# A nanobody against a DUF4174 protein

Our target was a DUF4174 domain-containing protein from Microbulbifer.

Target sequence: MKSLVFTTLCLLLAQAGNAEDEGMENLSPLQWQNRILLVRSPKAAPDAEHQLRAAETAISERHLLWFLITAEGIRTNHAGTVSKQFTPNILERYFADQGTNVVLIGKDGGVKARARSLDLEAIFSLIDSMPMRREEMRRQAE

Starting nanobody, numbered sequentially along the chain: DVQLQASGGGSVQAGGSLRLSCVASQNTSVILLMGWYRQVPGSQRERVALITADGASYAGSVEGRFTISRDNAKNSIYLQMNNLKPEDSAVYYCRAIDYSVYWGQGTQVTVSS

A model of the two together, with the target as the first chain:
């Protein structure tokens, strides 16, 4: 009796530990849930992070998750964990060219904009022009 | 621009070890990603081992045998390759990403049976 219970507990702990250690590896789990703002910032992270955190309400209203990739590590408003593969996967998929440091991704998983620098007002204006965002705002006004 | 100089390739018998080095022309503490890729003739370059501020990641085929490390004081990364197999034979390329993407010249690794 005690051995069977102990074995079951060990299996559950091993499964839970493996799930927690892997974390999110890419943006696929966020599709149809969130718009995504990716920012690559090797040197200017404090200013970009301050701007993003200061705009928390406007970001939340638009279902926007942001990921700020710096040489010191990733910063984000995403509550979950990311795996060690996340940053390499993002850099290789979305930042393969020169001149792109900001990428906006729609809820459908498609790239909606690329820019050299973060202009959050421009990002919000672009999001607000999208049909899905206009429908969201109409539902909220009801 | 970042220049990358890779070294440490060579020939070794299966089961042997090699250590690759890659020296960057600028401070690696401002580089988002550094790592190693390899290419066998007729194939695309494949990821081997990458390092960011969030840690290291490995291709499944090398996990447990290869170790990537970074030494910011020397602007370098290293790839310790243990228990080498003939299928590890390839040209190994160092890569770096900051505001741009940089590749080093390849270094040949040949593992004989």
């Amino acid at each position: 009796m005690k051995s069977l219970v102990f074995t079951t507990l060990c299996l559950l702990l091993a499964q839970a530990g493996n799930a927690e250690d892997e974390g999110m590896e890419n943006l696929s789990p966020l599709q149809w849930q969130n718009r995504i703002l990716l920012v690559r910032s090797p040197k200017a992270a404090p200013d970009a992070e301050h701007q993003l955190r200061a705009a928390e309400t406007a970001i939340s209203e638009r279902h926007l998750l942001w990921f700020l990739i710096t040489a010191e590590g990733i910063r984000t408003n995403h509550a979950g964990t990311v795996s060690k593969q996340f940053t390499p996967n993002i850099l290789e998929r979305y930042f393969a060219d020169q001149g792109t440091n900001v990428v906006l991704i729609g809820k459908d998983g498609g790239v909606k904009a690329r820019a050299r620098s973060l202009d959050l007002e421009a990002i919000f204006s672009l999001i607000d022009s999208m049909p899905m965002r206009r429908e969201e705002m109409r539902r909220q006004a009801e | 621009d970042v220049q990358l100089q890779a070294s440490g390739g060579g020939s070794v018998q299966a089961g042997g070890s090699l250590r690759l080095s890659c020296v960057a022309s600028q401070n690696t503490s401002v580089i988002l990603l550094m790592g190693w890729y390899r290419q066998v003739p007729g194939s695309q370059r494949e990821r081997v081992a990458l390092i960011t501020a969030d840690g290291a990641s490995y291709a499944g085929s090398v996990e447990g045998r290869f170790t990537i490390s970074r030494d910011n004081a020397k602007n370098s990364i290293y790839l310790q390759m243990n228990n080498l197999k003939p299928e590890d034979s390839a040209v190994y390329y160092c890569r770096a990403i900051d505001y741009s993407v940089y590749w080093g010249q390849g270094t040949q690794v040949t593992v004989s049976s």

Nothing was measured in a lab, so every structure and effect here is a computed prediction.

## 1. G55A

We began in the nanobody's CDR2, where Gly55 only grazed the target's Lys84. Applied to the starting design, our baseline, G55A was predicted to strongly disfavor binding. The mutant had no reliable bound structure to inspect. Perhaps this loop needed a backbone shape that glycine adopts more easily than alanine.

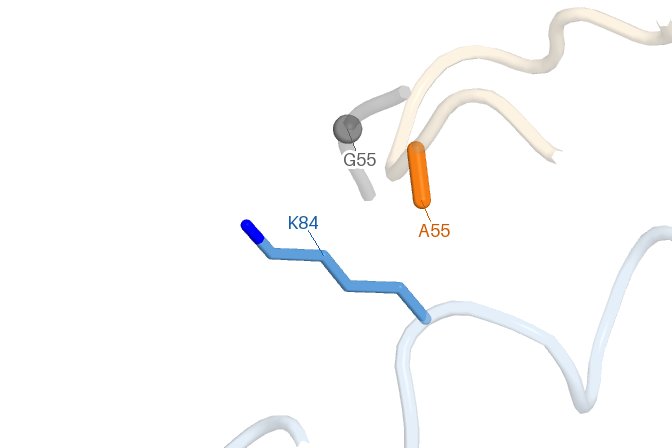
G55A beside target Lys84, with the old side chain gray, the new one orange and target residues blue. Each close-up shows one of several predicted models, with close polar atoms joined by dashes; a bond that most other predictions lack is treated as absent in the text.

## 2. I97W

In CDR3, Ile97 rested against Leu91 on a target helix. The edit was I97W, and the computed verdict was heavily destabilizing for binding. The complex could not be modelled with confidence, though the tryptophan ring may simply have been too large for the space.

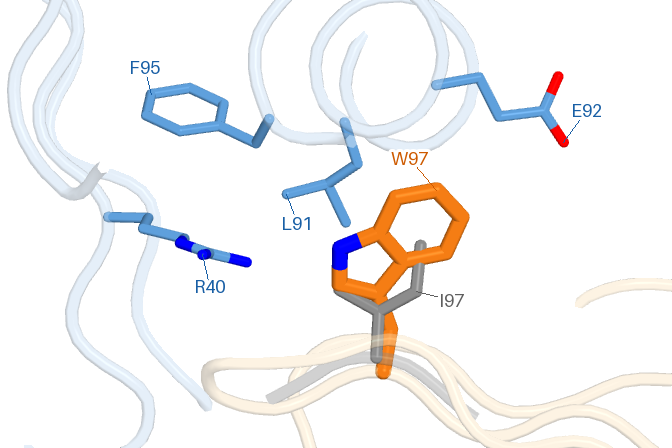
I97W with target Arg40, Leu91, Glu92 and Phe95.

## 3. D98S

Next door, Asp98 hydrogen-bonded through its backbone to the target's Arg40 and leaned on Pro42. We evaluated D98S, which helped predicted binding and became the baseline. Serine kept the backbone bond and gave up the proline contact. A small, neutral side chain possibly sat more comfortably here than a carboxylate that formed no salt bridge with the target.

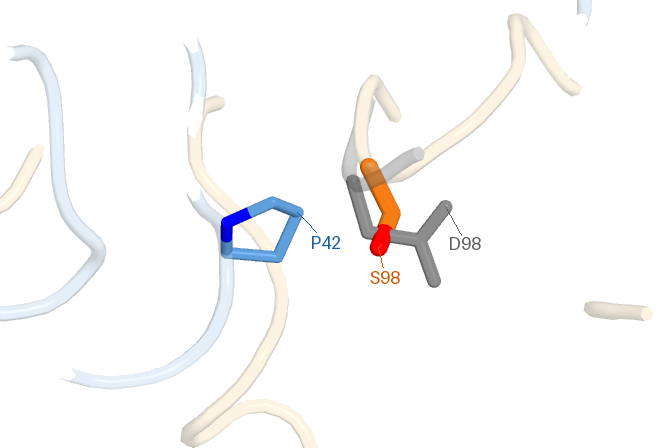
D98S beside target Pro42.

## 4. L32Y

Leu32, in CDR1, nestled among the target's Arg40, Pro42, Ile69, Thr70 and Leu91. Applied to the baseline, L32Y disfavored modelled binding. Tyrosine gained a hydrogen bond to the backbone of target Ser41 but lost Pro42 and Ile69, and the nanobody's Tyr99 also came off Pro42. The ring apparently fitted this largely nonpolar patch less well than leucine.

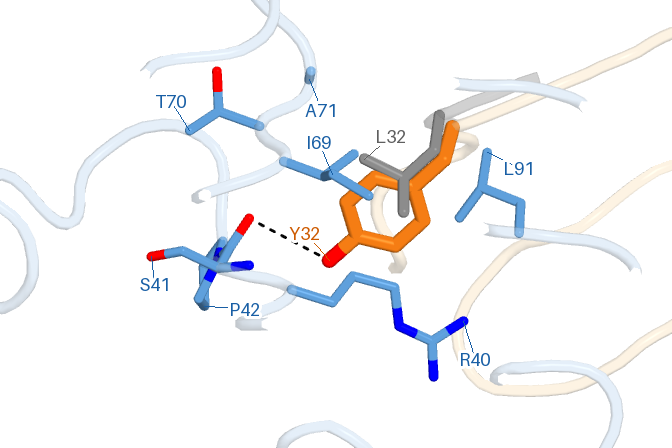
L32Y among target Arg40, Ser41, Pro42, Ile69, Thr70, Ala71 and Leu91.

## 5. D54E

In the baseline's CDR2, Asp54 lay against the target's Gly73 and Ile74, hydrogen-bonding to the Ile74 backbone. For D54E, the predicted verdict was stabilizing, and we carried it forward. Glutamate let go of Gly73, held Ile74 and added a hydrogen bond to target Thr87. Its extra methylene probably let it span the strand and the helix at once.

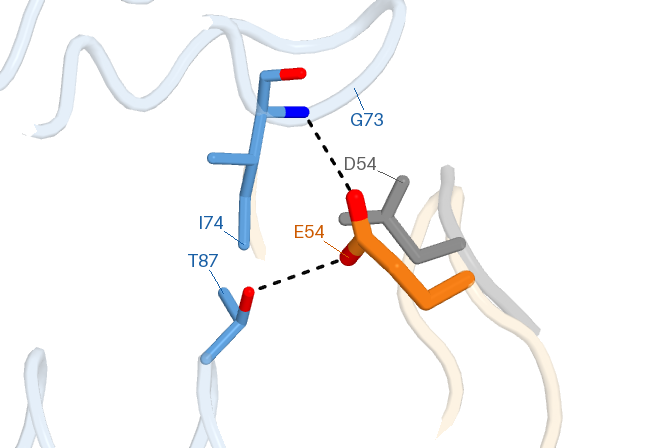
D54E with target Gly73, Ile74 and Thr87.

## 6. V30S

Val30, in CDR1, touched the target's Lys43. We tested V30S, which neither helped nor hurt predicted binding, so the baseline stood. Serine only brushed the target's Pro42, Lys43 and Ala71, suggesting that the valine's contact had contributed little.

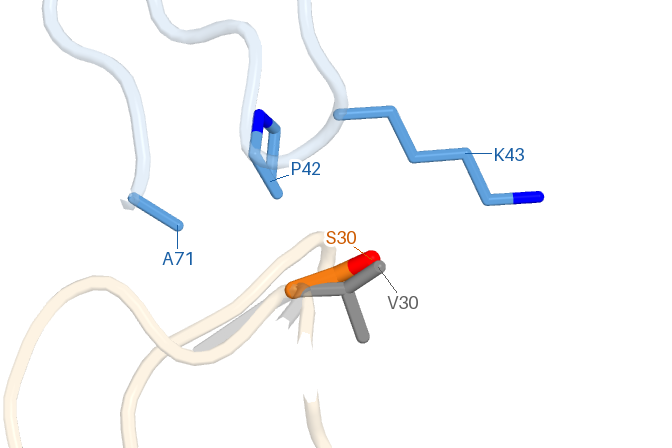
V30S near target Pro42, Lys43 and Ala71.

## 7. Y99F

Tyr99, in CDR3, made a backbone hydrogen bond to the target's Arg40 and sat against Pro42. On the baseline, Y99F was expected to disfavor binding. Phenylalanine kept both contacts and reached target Lys43, but the nanobody's Ser98 lost its bond to Arg40, and its Arg47 left target Pro88. The hydroxyl may have helped position the loop, although it had no direct bond to the target.

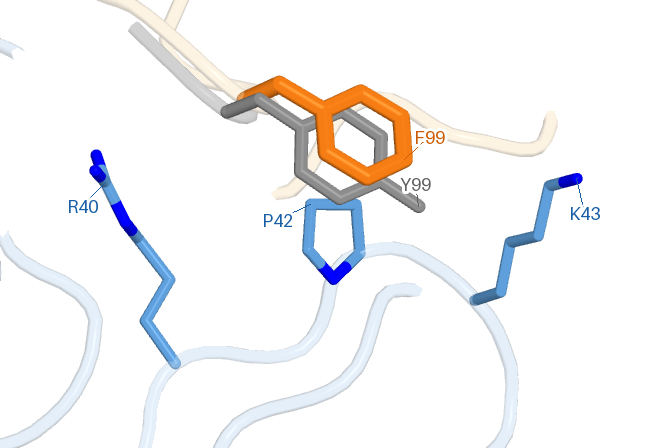
Y99F with target Arg40, Pro42 and Lys43.

## 8. S57V

Ser57, in CDR2, skimmed the target's Lys84, Gln85 and Pro88. The edit S57V was computed to stabilize binding, and it joined the baseline. Valine settled against Lys84 and Gln85, plausibly covering the nonpolar parts of their side chains. The gain came even though the nanobody's Arg95 lost its salt bridge to target Glu92 and its Arg47 slipped off target Pro88.

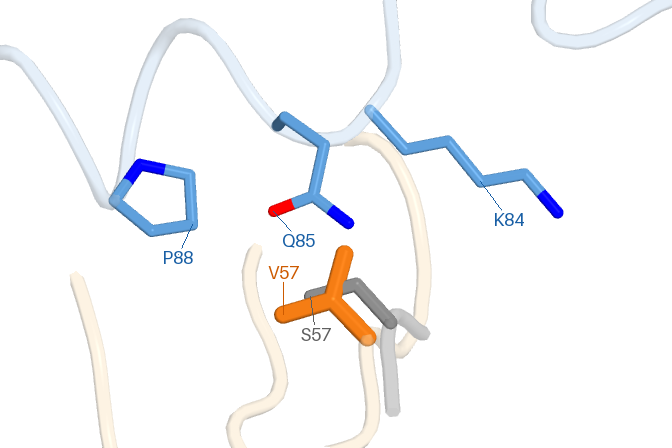
S57V with target Lys84, Gln85 and Pro88.

## 9. S98W

Back in CDR3, Ser98 held the target's Arg40 through its backbone alone. We evaluated S98W, which badly hurt predicted binding. Tryptophan retained that bond and even added contact with target Pro42, so the contacts did not explain the drop. Its bulk may have strained the loop.

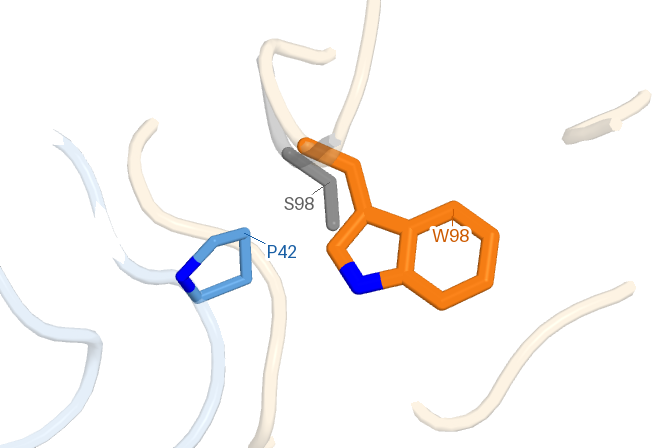
S98W beside target Pro42.

## 10. S98T

We stayed with Ser98 and its backbone bond to target Arg40. Applied to the baseline, S98T disfavored computed binding. The bond survived, again leaving no explanation in the contacts. Since serine outperformed aspartate, tryptophan and now threonine, the position seemed to prefer a very small side chain.

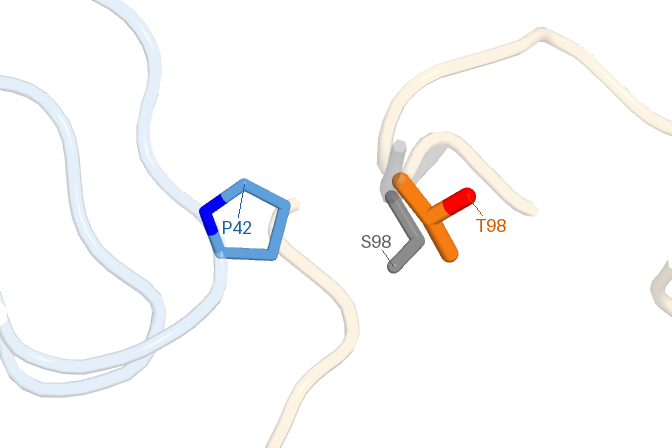
S98T beside target Pro42.

## 11. Y99L

Tyr99 still lay on the target's Pro42, with its backbone bonded to Arg40. For Y99L, the modelled verdict was severely destabilizing. Leucine preserved both contacts, so they could not account for the loss. Alongside the milder setback with phenylalanine, this suggested that both ring and hydroxyl mattered, and aromatic rings often do stack well on proline.

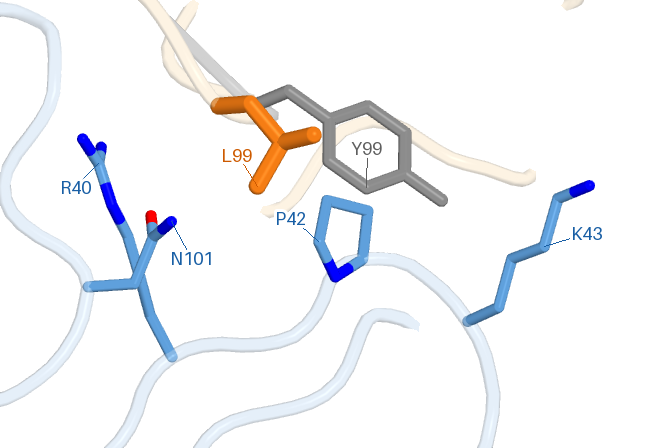
Y99L with target Arg40, Pro42, Lys43 and Asn101.

## 12. L50K

Leu50, in CDR2, made a nonpolar contact with the target's Pro88. We examined L50K, which greatly hurt predicted binding. No dependable complex emerged. A likely reason was the cost of burying a charge against proline, which offers it no partner.

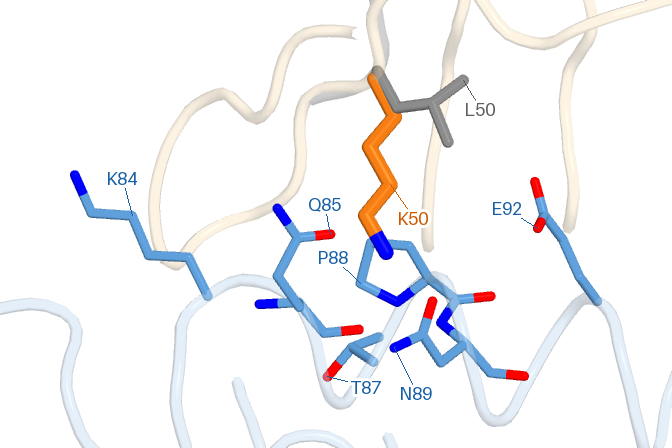
L50K laid onto the baseline's pose, with target Lys84, Gln85, Thr87, Pro88, Asn89 and Glu92.

## 13. I97V

We returned to Ile97 and its contact with target Leu91. Introduced into the baseline, I97V was predicted to disfavor binding. Valine still reached Leu91, but the neighboring Ser98 lost its backbone bond to target Arg40. With both a larger and a smaller residue faring worse, isoleucine looked well sized to seat CDR3.

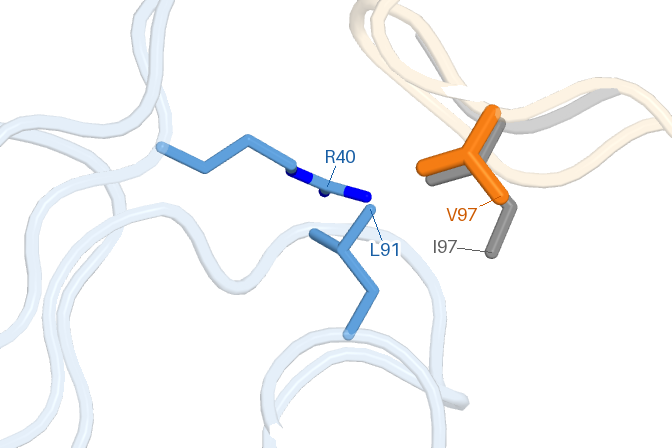
I97V with target Arg40 and Leu91.

## 14. L32N

By now the nanobody's Leu32 touched target Ala71 as well as Arg40, Pro42, Ile69, Thr70 and Leu91. The edit was L32N, and the computed verdict was destabilizing. Asparagine hydrogen-bonded to Arg40 and the Ser41 backbone but abandoned the rest of the patch. In CDR3, Ile97 lost target Leu91 and Tyr99 lost its bond to target Arg40. The new polar bonds apparently could not replace the packing.

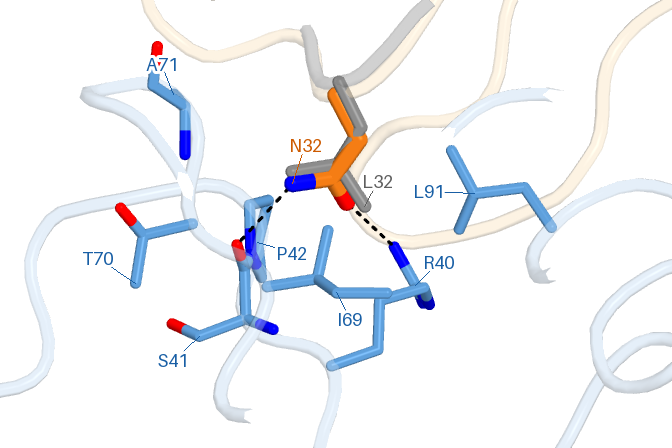
L32N among target Arg40, Ser41, Pro42, Ile69, Thr70, Ala71 and Leu91.

## 15. L32D

Starting again from Leu32 in that same target patch, we evaluated L32D, which sharply hurt modelled binding. Aspartate formed a salt bridge with target Arg40 and a hydrogen bond to the Ala71 backbone, but none of leucine's packing remained. Stripping water from a charge in such nonpolar surroundings probably cost more than the salt bridge returned.

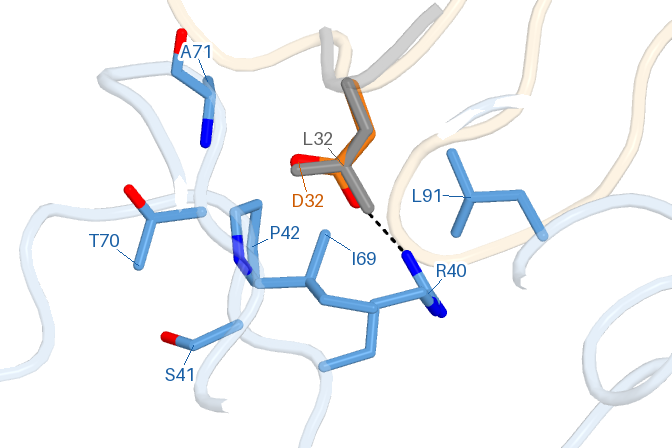
L32D among target Arg40, Ser41, Pro42, Ile69, Thr70, Ala71 and Leu91.

## 16. E54Y

Glu54, in CDR2, linked the target's Ile74 and Thr87 by hydrogen bonds. Applied to the baseline, E54Y was expected to strongly disfavor binding. Tyrosine kept the bond to the Ile74 backbone and touched target Gly73 and Lys84, but lost Thr87. Neither it nor aspartate had made both bonds together, which pointed to glutamate's reach and flexibility.

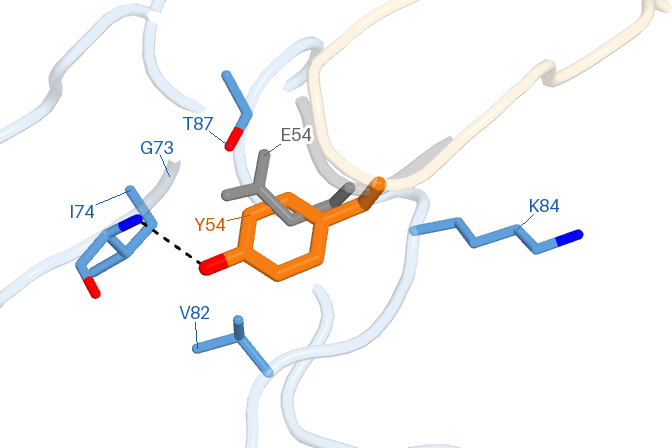
E54Y with target Gly73, Ile74, Val82, Lys84 and Thr87.

## 17. A56Q

Ala56, also in CDR2, had only a glancing contact with the target's Lys84. For A56Q, the predicted verdict was neutral, and we kept the baseline. Glutamine stayed just as marginal, presumably facing solvent. The nanobody's Ser100 lost a hydrogen bond to target Gln98 at no evident cost.

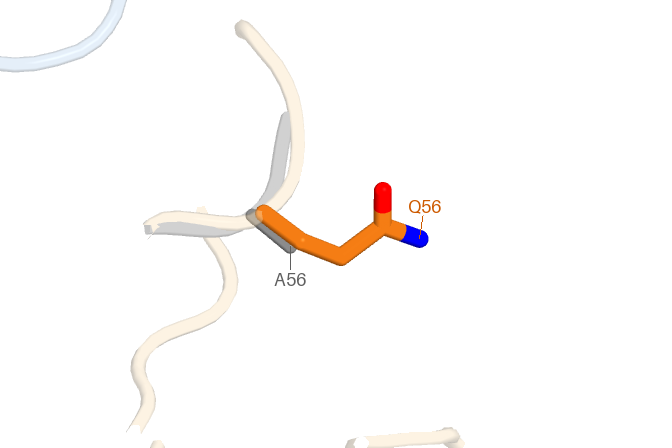
A56Q, with no target residue near enough to be drawn.

## What the target wanted

The best design combined D98S, D54E and S57V. It had a confidently modelled interface and was predicted to bind far better than the starting nanobody.

Final sequence: DVQLQASGGGSVQAGGSLRLSCVASQNTSVILLMGWYRQVPGSQRERVALITAEGAVYAGSVEGRFTISRDNAKNSIYLQMNNLKPEDSAVYYCRAISYSVYWGQGTQVTVSS

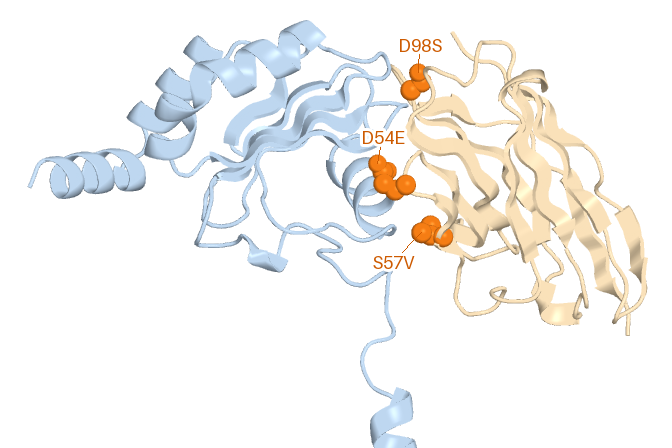
The final complex, with the target pale blue, the nanobody pale orange and the changed side chains as orange spheres.

The predictions favored a closely fitted, nonpolar core: Leu32 in the patch around the target's Pro42, Ile69 and Leu91, Ile97 against target Leu91, and Leu50 against target Pro88. In CDR3, they favored a small serine at 98 and tyrosine at 99, both bonding through their backbones to target Arg40.

In CDR2, they favored glutamate at 54 to bridge target Ile74 and Thr87, glycine at 55, and valine at 57 against target Lys84 and Gln85. The framework's Tyr37 and Arg47 also bonded to target Glu92, though we never varied them. Positions 30 and 56 each tolerated the one polar edit tried.

What the predictions disfavored was charge at nanobody positions 32 and 50, bulky rings at 32, 54, 97 and 98, and trimming Ile97 or Tyr99. Above all, they argued against trading well-fitted nonpolar packing for an extra hydrogen bond or salt bridge.